Engineer: The target is an XdhC and CoxI family protein from Salinicoccus alkaliphilus.

Target sequence: MGLLRGRITIKETGVILLKENLKVYEAIAEAKESGKRAAVATVIKVIGSSYRREGAKMFVDETERNIGLISGGCLESDVAEEAKAVIKSGKPFTKFYDLDEDYVWGLGLGCPGKVMVYIERVS

Starting minibinder: NKEEYKELLLRMLDAAFRIQDPFLFKQIMSDADERLEIIKEVDEEVYKEFKKIFDKELKRKIKEAKKNQ

Structure prediction before any mutation:
Amino acid sequence: MGLLRGRITIKETGVILLKENLKVYEAIAEAKESGKRAAVATVIKVIGSSYRREGAKMFVDETERNIGLISGGCLESDVAEEAKAVIKSGKPFTKFYDLDEDYVWGLGLGCPGKVMVYIERVS
Amino acid sequence: NKEEYKELLLRMLDAAFRIQDPFLFKQIMSDADERLEIIKEVDEEVYKEFKKIFDKELKRKIKEAKKNQ
Repeated sequence: MGLLRGRITIKETGVILLKENLKVYEAIAEAKESGKRAAVATVIKVIGSSYRREGAKMFVDETERNIGLISGGCLESDVAEEAKAVIKSGKPFTKFYDLDEDYVWGLGLGCPGKVMVYIERVS
Repeated sequence: NKEEYKELLLRMLDAAFRIQDPFLFKQIMSDADERLEIIKEVDEEVYKEFKKIFDKELKRKIKEAKKNQ
């Protein structure tokens, strides 16, 4: 039961990620077609436990519309701010986030692990 | 459901050609291949059908893109 449940969960997570990335890809296309500036953040490395896998993407356009998730809520606001800077500068940016398994509440909701996020202008 | 998955595959292909970025094109094709492999493990007949539809549409879009160059 546990091994089968684990295997099914991994496949289901992969399918969900692919559906979410499709929305990001379509948003990139729309931004290019409409002349709107945009950036995409991609999770390029995960160390330890994480709710999202490498390859997860989040789209941010110049109006700060966000599509997709990279962390289930913990990092999206910070990444959106970095994406604004990337849109302005045109220079890609890599940021490392240490969400520590022992995170202390203040603010702690289950976002454990260490995540490296690559942010690049796409439109 | 089957029709939803078919729609997702064709939308991936459409997005890949609309973006016009070789790196993202490869990522989108990889994502589509992963989806087809998942279907193959569950239902080989659906996989064969979707692979045929996807490959036919891919060929069509490549031909169309070459005509516009």

Analyst: All structures and binding effects here are model predictions, not experimental findings.

Engineer: The first step substitutes L24M and E34L in the binder's second helix. L24 rests against target I28, while E34 has no steady partner. What is your verdict?

Analyst: Very unfavourable; predicted binding falls sharply. No reliable bound arrangement emerges, so neither substitution can be singled out.

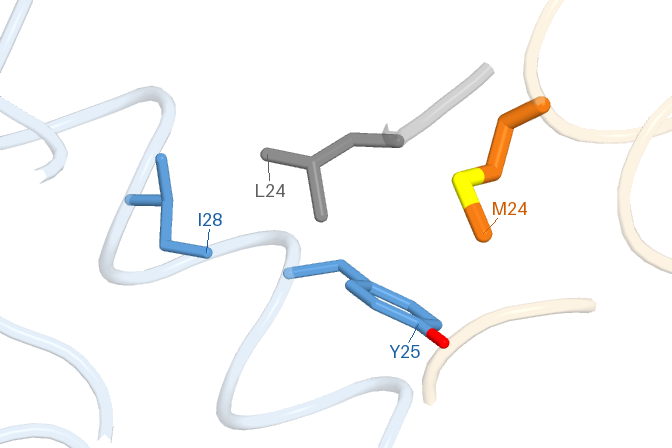
L24M overlaid on the earlier pose near target Y25 and I28, with the old side chain gray, the new one orange and target residues blue. Here and below, any dashes link polar atoms that lie close in one sampled model; the discussion ignores those that don't recur across predictions.

Engineer: Back on the starting design, do A15V, R18Q and I28V weaken or strengthen binding? Binder A15 and I28 touch target Y25; R18 meets target A29 and pairs with E33.

Analyst: They greatly weaken predicted binding, leaving the pose uncertain. Glutamine cannot keep arginine's salt bridge, one possible cause.

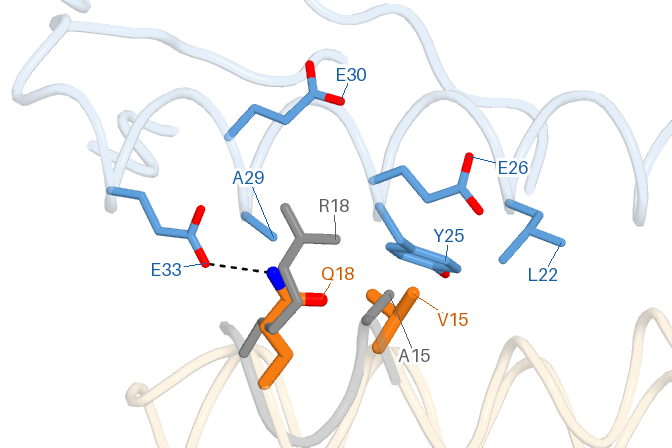
R18Q and A15V near target Y25, A29 and E33.

Engineer: Verdict on R18M, Q27N and E41A? Besides R18's contacts, Q27 hydrogen-bonds to target K57, and E41 makes no lasting contact.

Analyst: Strongly detrimental in the prediction, with no dependable pose. Position 18 again loses its charge, and the shorter asparagine may not reach K57.

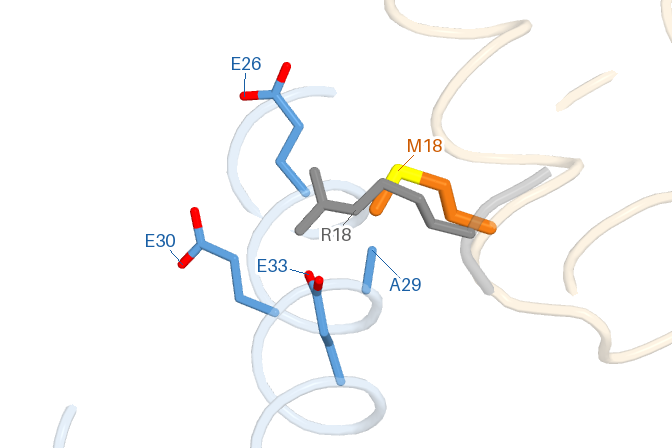
R18M near target E26, A29 and E33.

Engineer: Is the binder improved by I19L, E34S and E41R? Of these, only loop residue I19 engages the target, at Y25, I28, A29 and K32.

Analyst: It appears not; modelled binding is far worse, and the placement is unclear. Isoleucine's branching may suit that patch, though the other substitutions could matter.

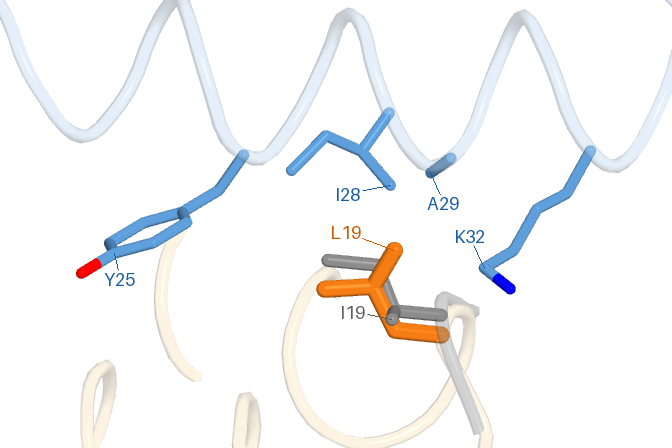
I19L near target Y25, I28, A29 and K32.

Engineer: Tell me what L8M and Q20D do to affinity. L8, in the first helix, lies against target K19 and L22; loop residue Q20 has no regular partner.

Analyst: They raise predicted affinity, and this becomes the working design. M8 keeps those contacts and adds target L18, plausibly because its flexible chain reaches farther. D20 stays unengaged, but its contribution cannot be excluded.

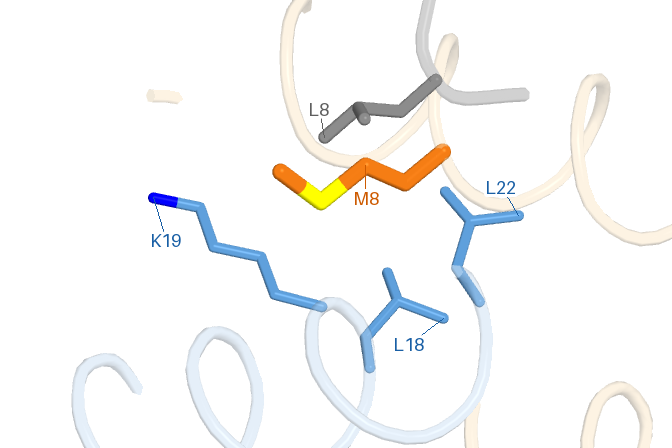
L8M beside target L18, K19 and L22.

Engineer: How would you judge L24M, Q27H and I39V? L24 now touches target I28 and V122, Q27 bonds to K57, and I39 has no steady contact.

Analyst: Unfavourable; predicted binding goes down. M24 trades its partners for target Y25, while H27 only grazes Y25 and K57. Losing the earlier packing and hydrogen bond may explain it.

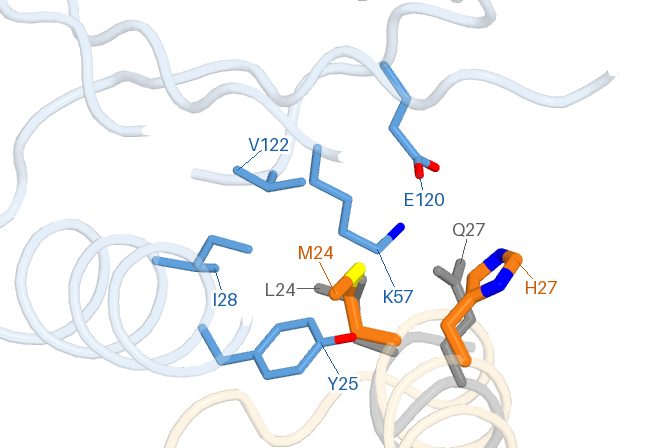
Q27H and L24M near target Y25, I28, K57 and V122.

Engineer: Do I28Y, D31F and R35I strengthen or weaken the working design? In the second helix, I28 and D31 lean on target Y25, D31 hydrogen-bonds to N21 and Y25, and R35 meets L17 and L18.

Analyst: They weaken computed binding severely, and no convincing pose remains. Phenylalanine cannot make aspartate's hydrogen bonds, and the added rings may crowd Y25.

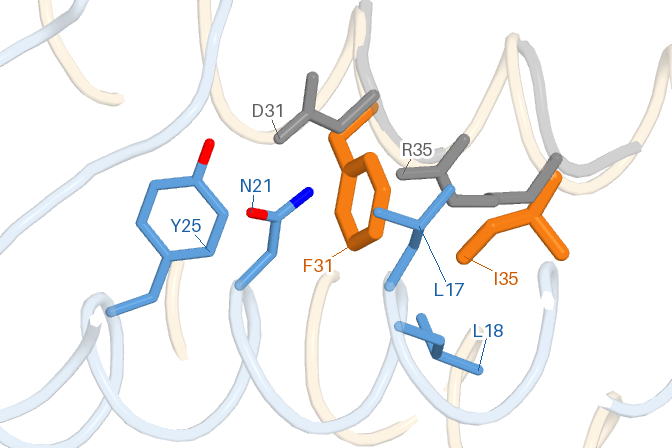
D31F and R35I overlaid on the earlier pose near target L17, L18, N21 and Y25.

Engineer: Your verdict on Q27H, R35L and V42I? Q27 bonds to target K57, R35 lies on L17 and L18, and V42 has no steady partner.

Analyst: Beneficial by prediction, giving a new working design. The pose shifts: H27 both bonds to and packs against K57, and L35, D31 and E34 meet target L18, though Y5 and M12 leave it. Leucine plausibly suits that nonpolar spot. Histidine also appeared in a losing step, so its value may depend on context.

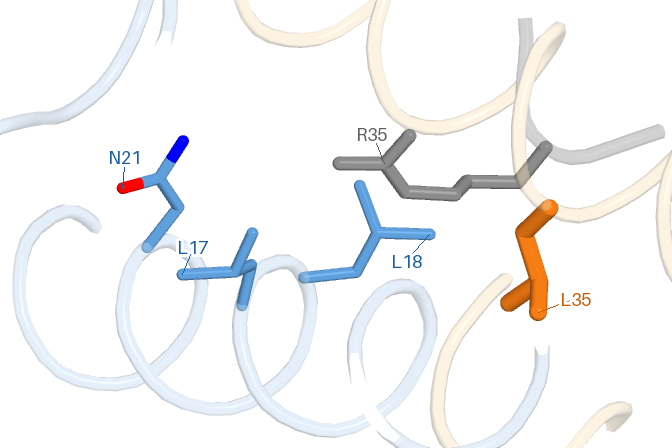
R35L near target L17, L18 and N21.

Engineer: Do E4N and F23Y improve it? E4 forms a salt bridge with target K19; F23 rests on target Y118 and E120.

Analyst: Apparently not; predicted binding hardly changes, so neither is kept. N4 loses the bridge and Y23 only brushes E120, while I19 picks up target K32. The lost contacts seem dispensable here.

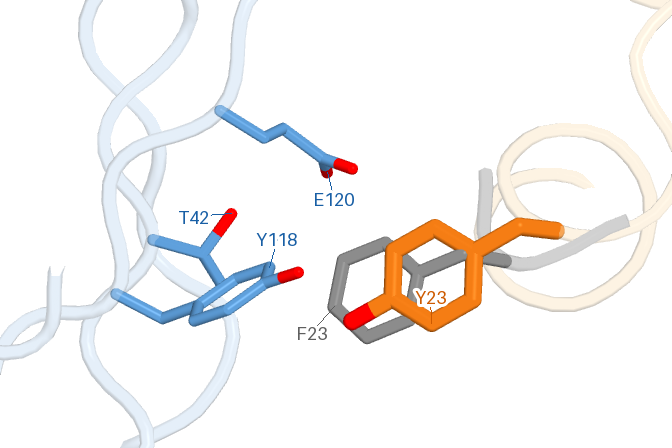
F23Y near target T42, Y118 and E120.

Engineer: What do F17K, I28V and I53L do to affinity? Only binder I28 has a steady partner, target Y25.

Analyst: They raise modelled affinity, and all are carried forward. V28 still meets Y25, F23 gains target T42, and H27 gains a backbone-mediated hydrogen bond to Y25, although A15 and I19 lose contacts. Valine may let the helix settle, but it also featured in an earlier failure, and the contacts leave the gain largely unexplained.

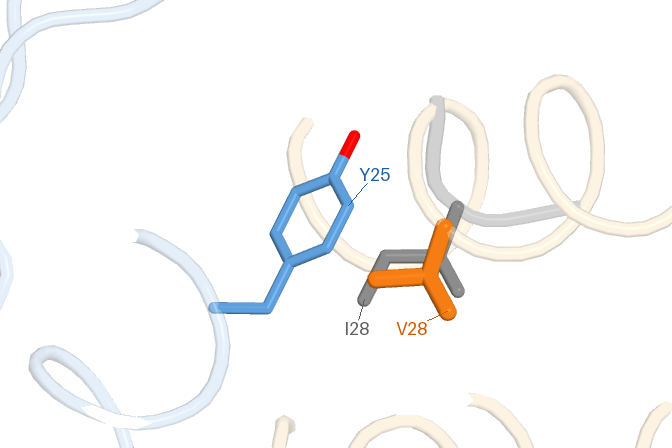
I28V beside target Y25.

Engineer: What about M8W and H27L? M8 sits among target V15, L18, K19 and L22; H27 bonds to Y25 and K57.

Analyst: Very unfavourable; expected binding drops steeply. The pose moves, W8 loses L22, and L27 merely packs on Y25. The bridge from E4 to target K19 also goes. Tryptophan may be too bulky, and leucine's side chain cannot hydrogen-bond.

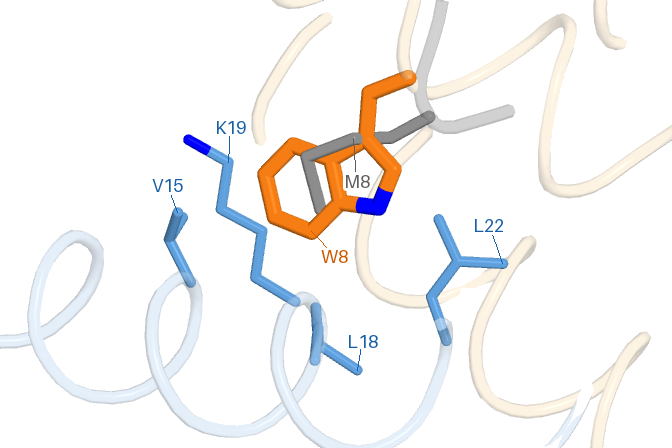
M8W near target V15, L18, K19 and L22.

Engineer: Do M12L, L24M and D33N weaken or strengthen binding? M12 touches target L22, L24 touches I28, E120 and V122, and D33 has no steady partner.

Analyst: Neither; predicted binding is steady, and the working design stays. L12 adds target Y25, M24 meets I28, V40 and K57, and E34 loses L18. Gains and losses may cancel. Methionine at 24 is evidently tolerable in this setting.

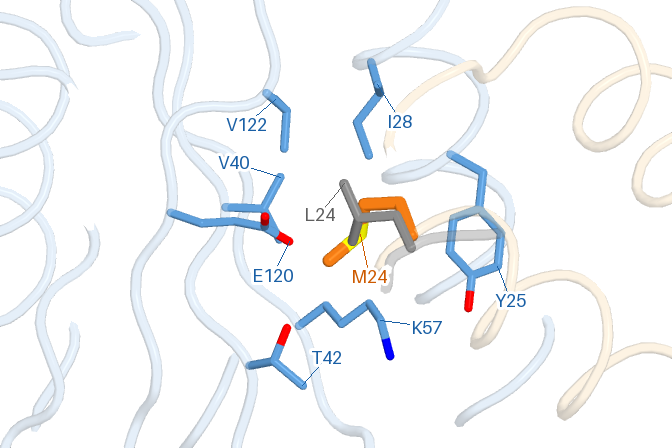
L24M near target I28, V40, K57, E120 and V122.

Engineer: Verdict on M12L with D21N and L24I? M12 and L24 start as before, and loop residue D21 sits near the like-charged target E120.

Analyst: Neutral in the prediction, so none is retained. N21 hydrogen-bonds to E120, I24 meets target Y25, I28 and V40, and L12 again adds Y25 while E34 loses L18. Relieving the apparent repulsion brings no net gain in this combination.

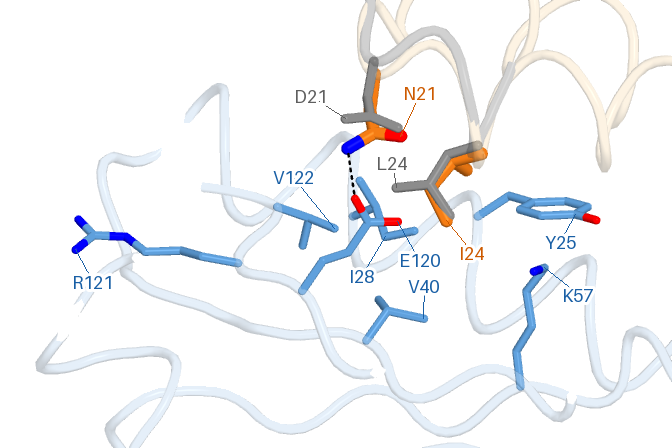
L24I and D21N near target Y25, I28, V40 and E120.

Engineer: Is the binder improved by Y5I, M8Y and D31T? Y5 touches target V15, M8 occupies its patch around L18, and D31 packs on L18 and Y25 while bonding to N21 and Y25.

Analyst: It appears not; computed binding worsens greatly, without a trustworthy pose. A rigid ring may fit poorly at 8, and threonine may not reproduce aspartate's bonds.

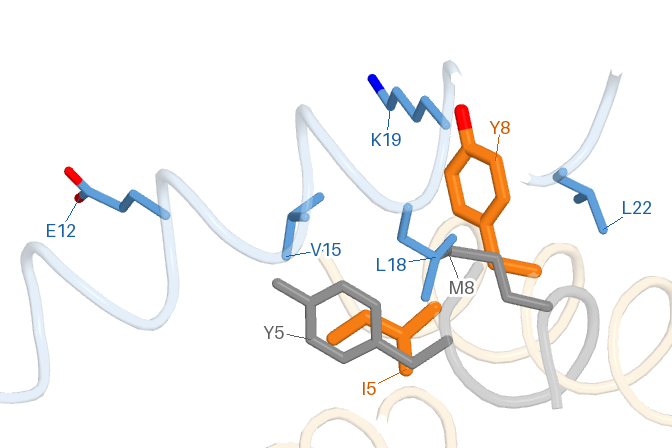
M8Y and Y5I near target V15, L18, K19 and L22.

Engineer: Tell me how V28M, D31I and L35Y affect affinity. V28 meets target Y25, L35 meets L18, and D31 bridges that region.

Analyst: They lower predicted affinity drastically, and the binder's position is unresolved. Isoleucine removes the polar group at 31, while larger neighbours may crowd the target helix.

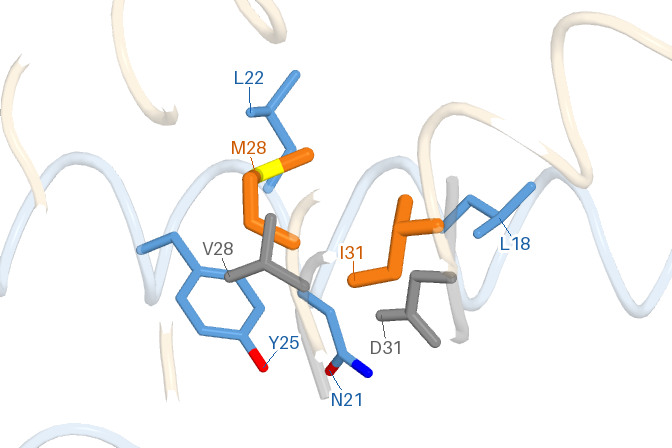
D31I and V28M near target L18, N21 and Y25.

Engineer: How do you rate E4P, I19A and D31F? E4 pairs with target K19, I19 touches Y25 and I28, and D31 bonds to N21 and Y25.

Analyst: Very unfavourable; modelled binding plunges. In a shifted pose, P4 meets target V15, A19 disengages, and F31 packs against N21, V24, Y25 and K57. Binder R11 and R18 lose their salt bridges. The new packing seemingly cannot replace those polar links.

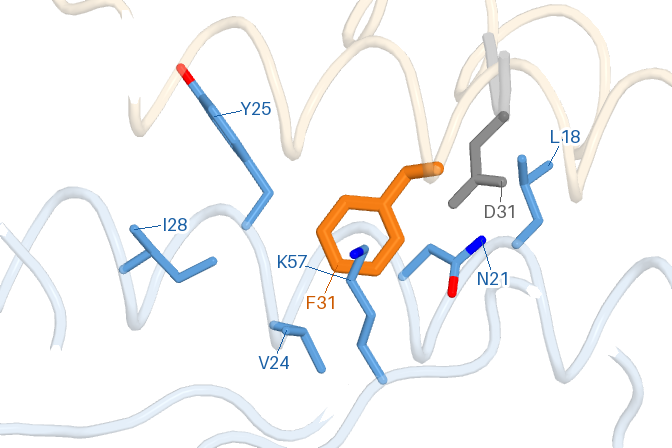
D31F near target N21, V24, Y25 and K57.

Engineer: Do M8F and R11Q strengthen or weaken binding? M8 lies among target V15, L18, K19 and L22; R11 touches L22 and pairs with E26.

Analyst: They weaken predicted binding considerably. F8 keeps methionine's partners, but Q11 scarcely reaches L22, and R18 swings from target E33 to E26. Losing R11's charge may drive that rearrangement, though the ring could contribute.

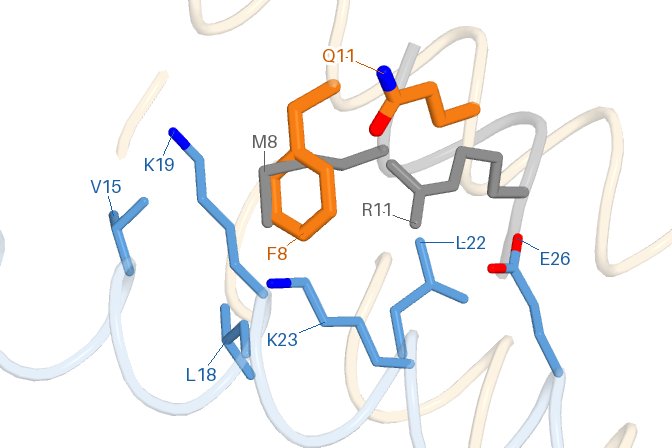
M8F and R11Q near target L18, K19, L22 and E26.

Engineer: Which design is best overall, and what does this target want?

Analyst: The best carries L8M, Q20D, Q27H, R35L, V42I, F17K, I28V and I53L. It is predicted to bind far better than the start, with a confident interface.

Final sequence: NKEEYKEMLLRMLDAAKRIDDPFLFKHVMSDADELLEIIKEIDEEVYKEFKKLFDKELKRKIKEAKKNQ

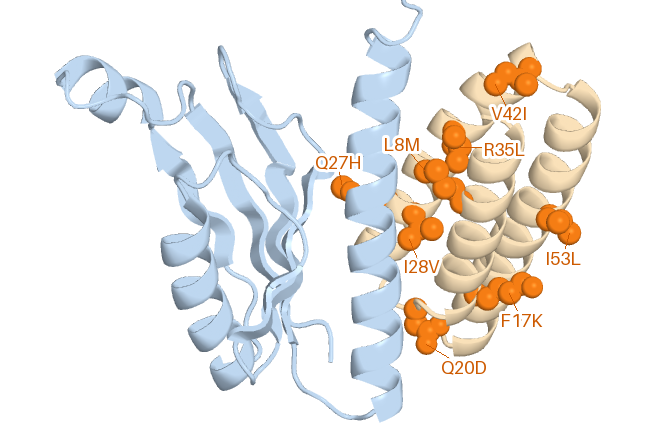
The final complex, with the target pale blue, the binder pale orange and substituted side chains as orange spheres.

Analyst: The predictions favour nonaromatic, hydrophobic side chains along the target helix: binder M8 at L18 and L22, L35 at L18, V28 at Y25, and I19 at Y25 and I28. Around these, they favour D31 bonding to target N21 and Y25, H27 bonding to K57, and R11 and R18 pairing with E26 and E33. Binder positions 12 and 24 can accept similar hydrophobic residues, and E4's bridge seems optional.

Avoid aromatics at 8, larger residues at 28, replacing I19 or D31, and neutralising R11 or R18. Every step combines substitutions, so these preferences remain inferences.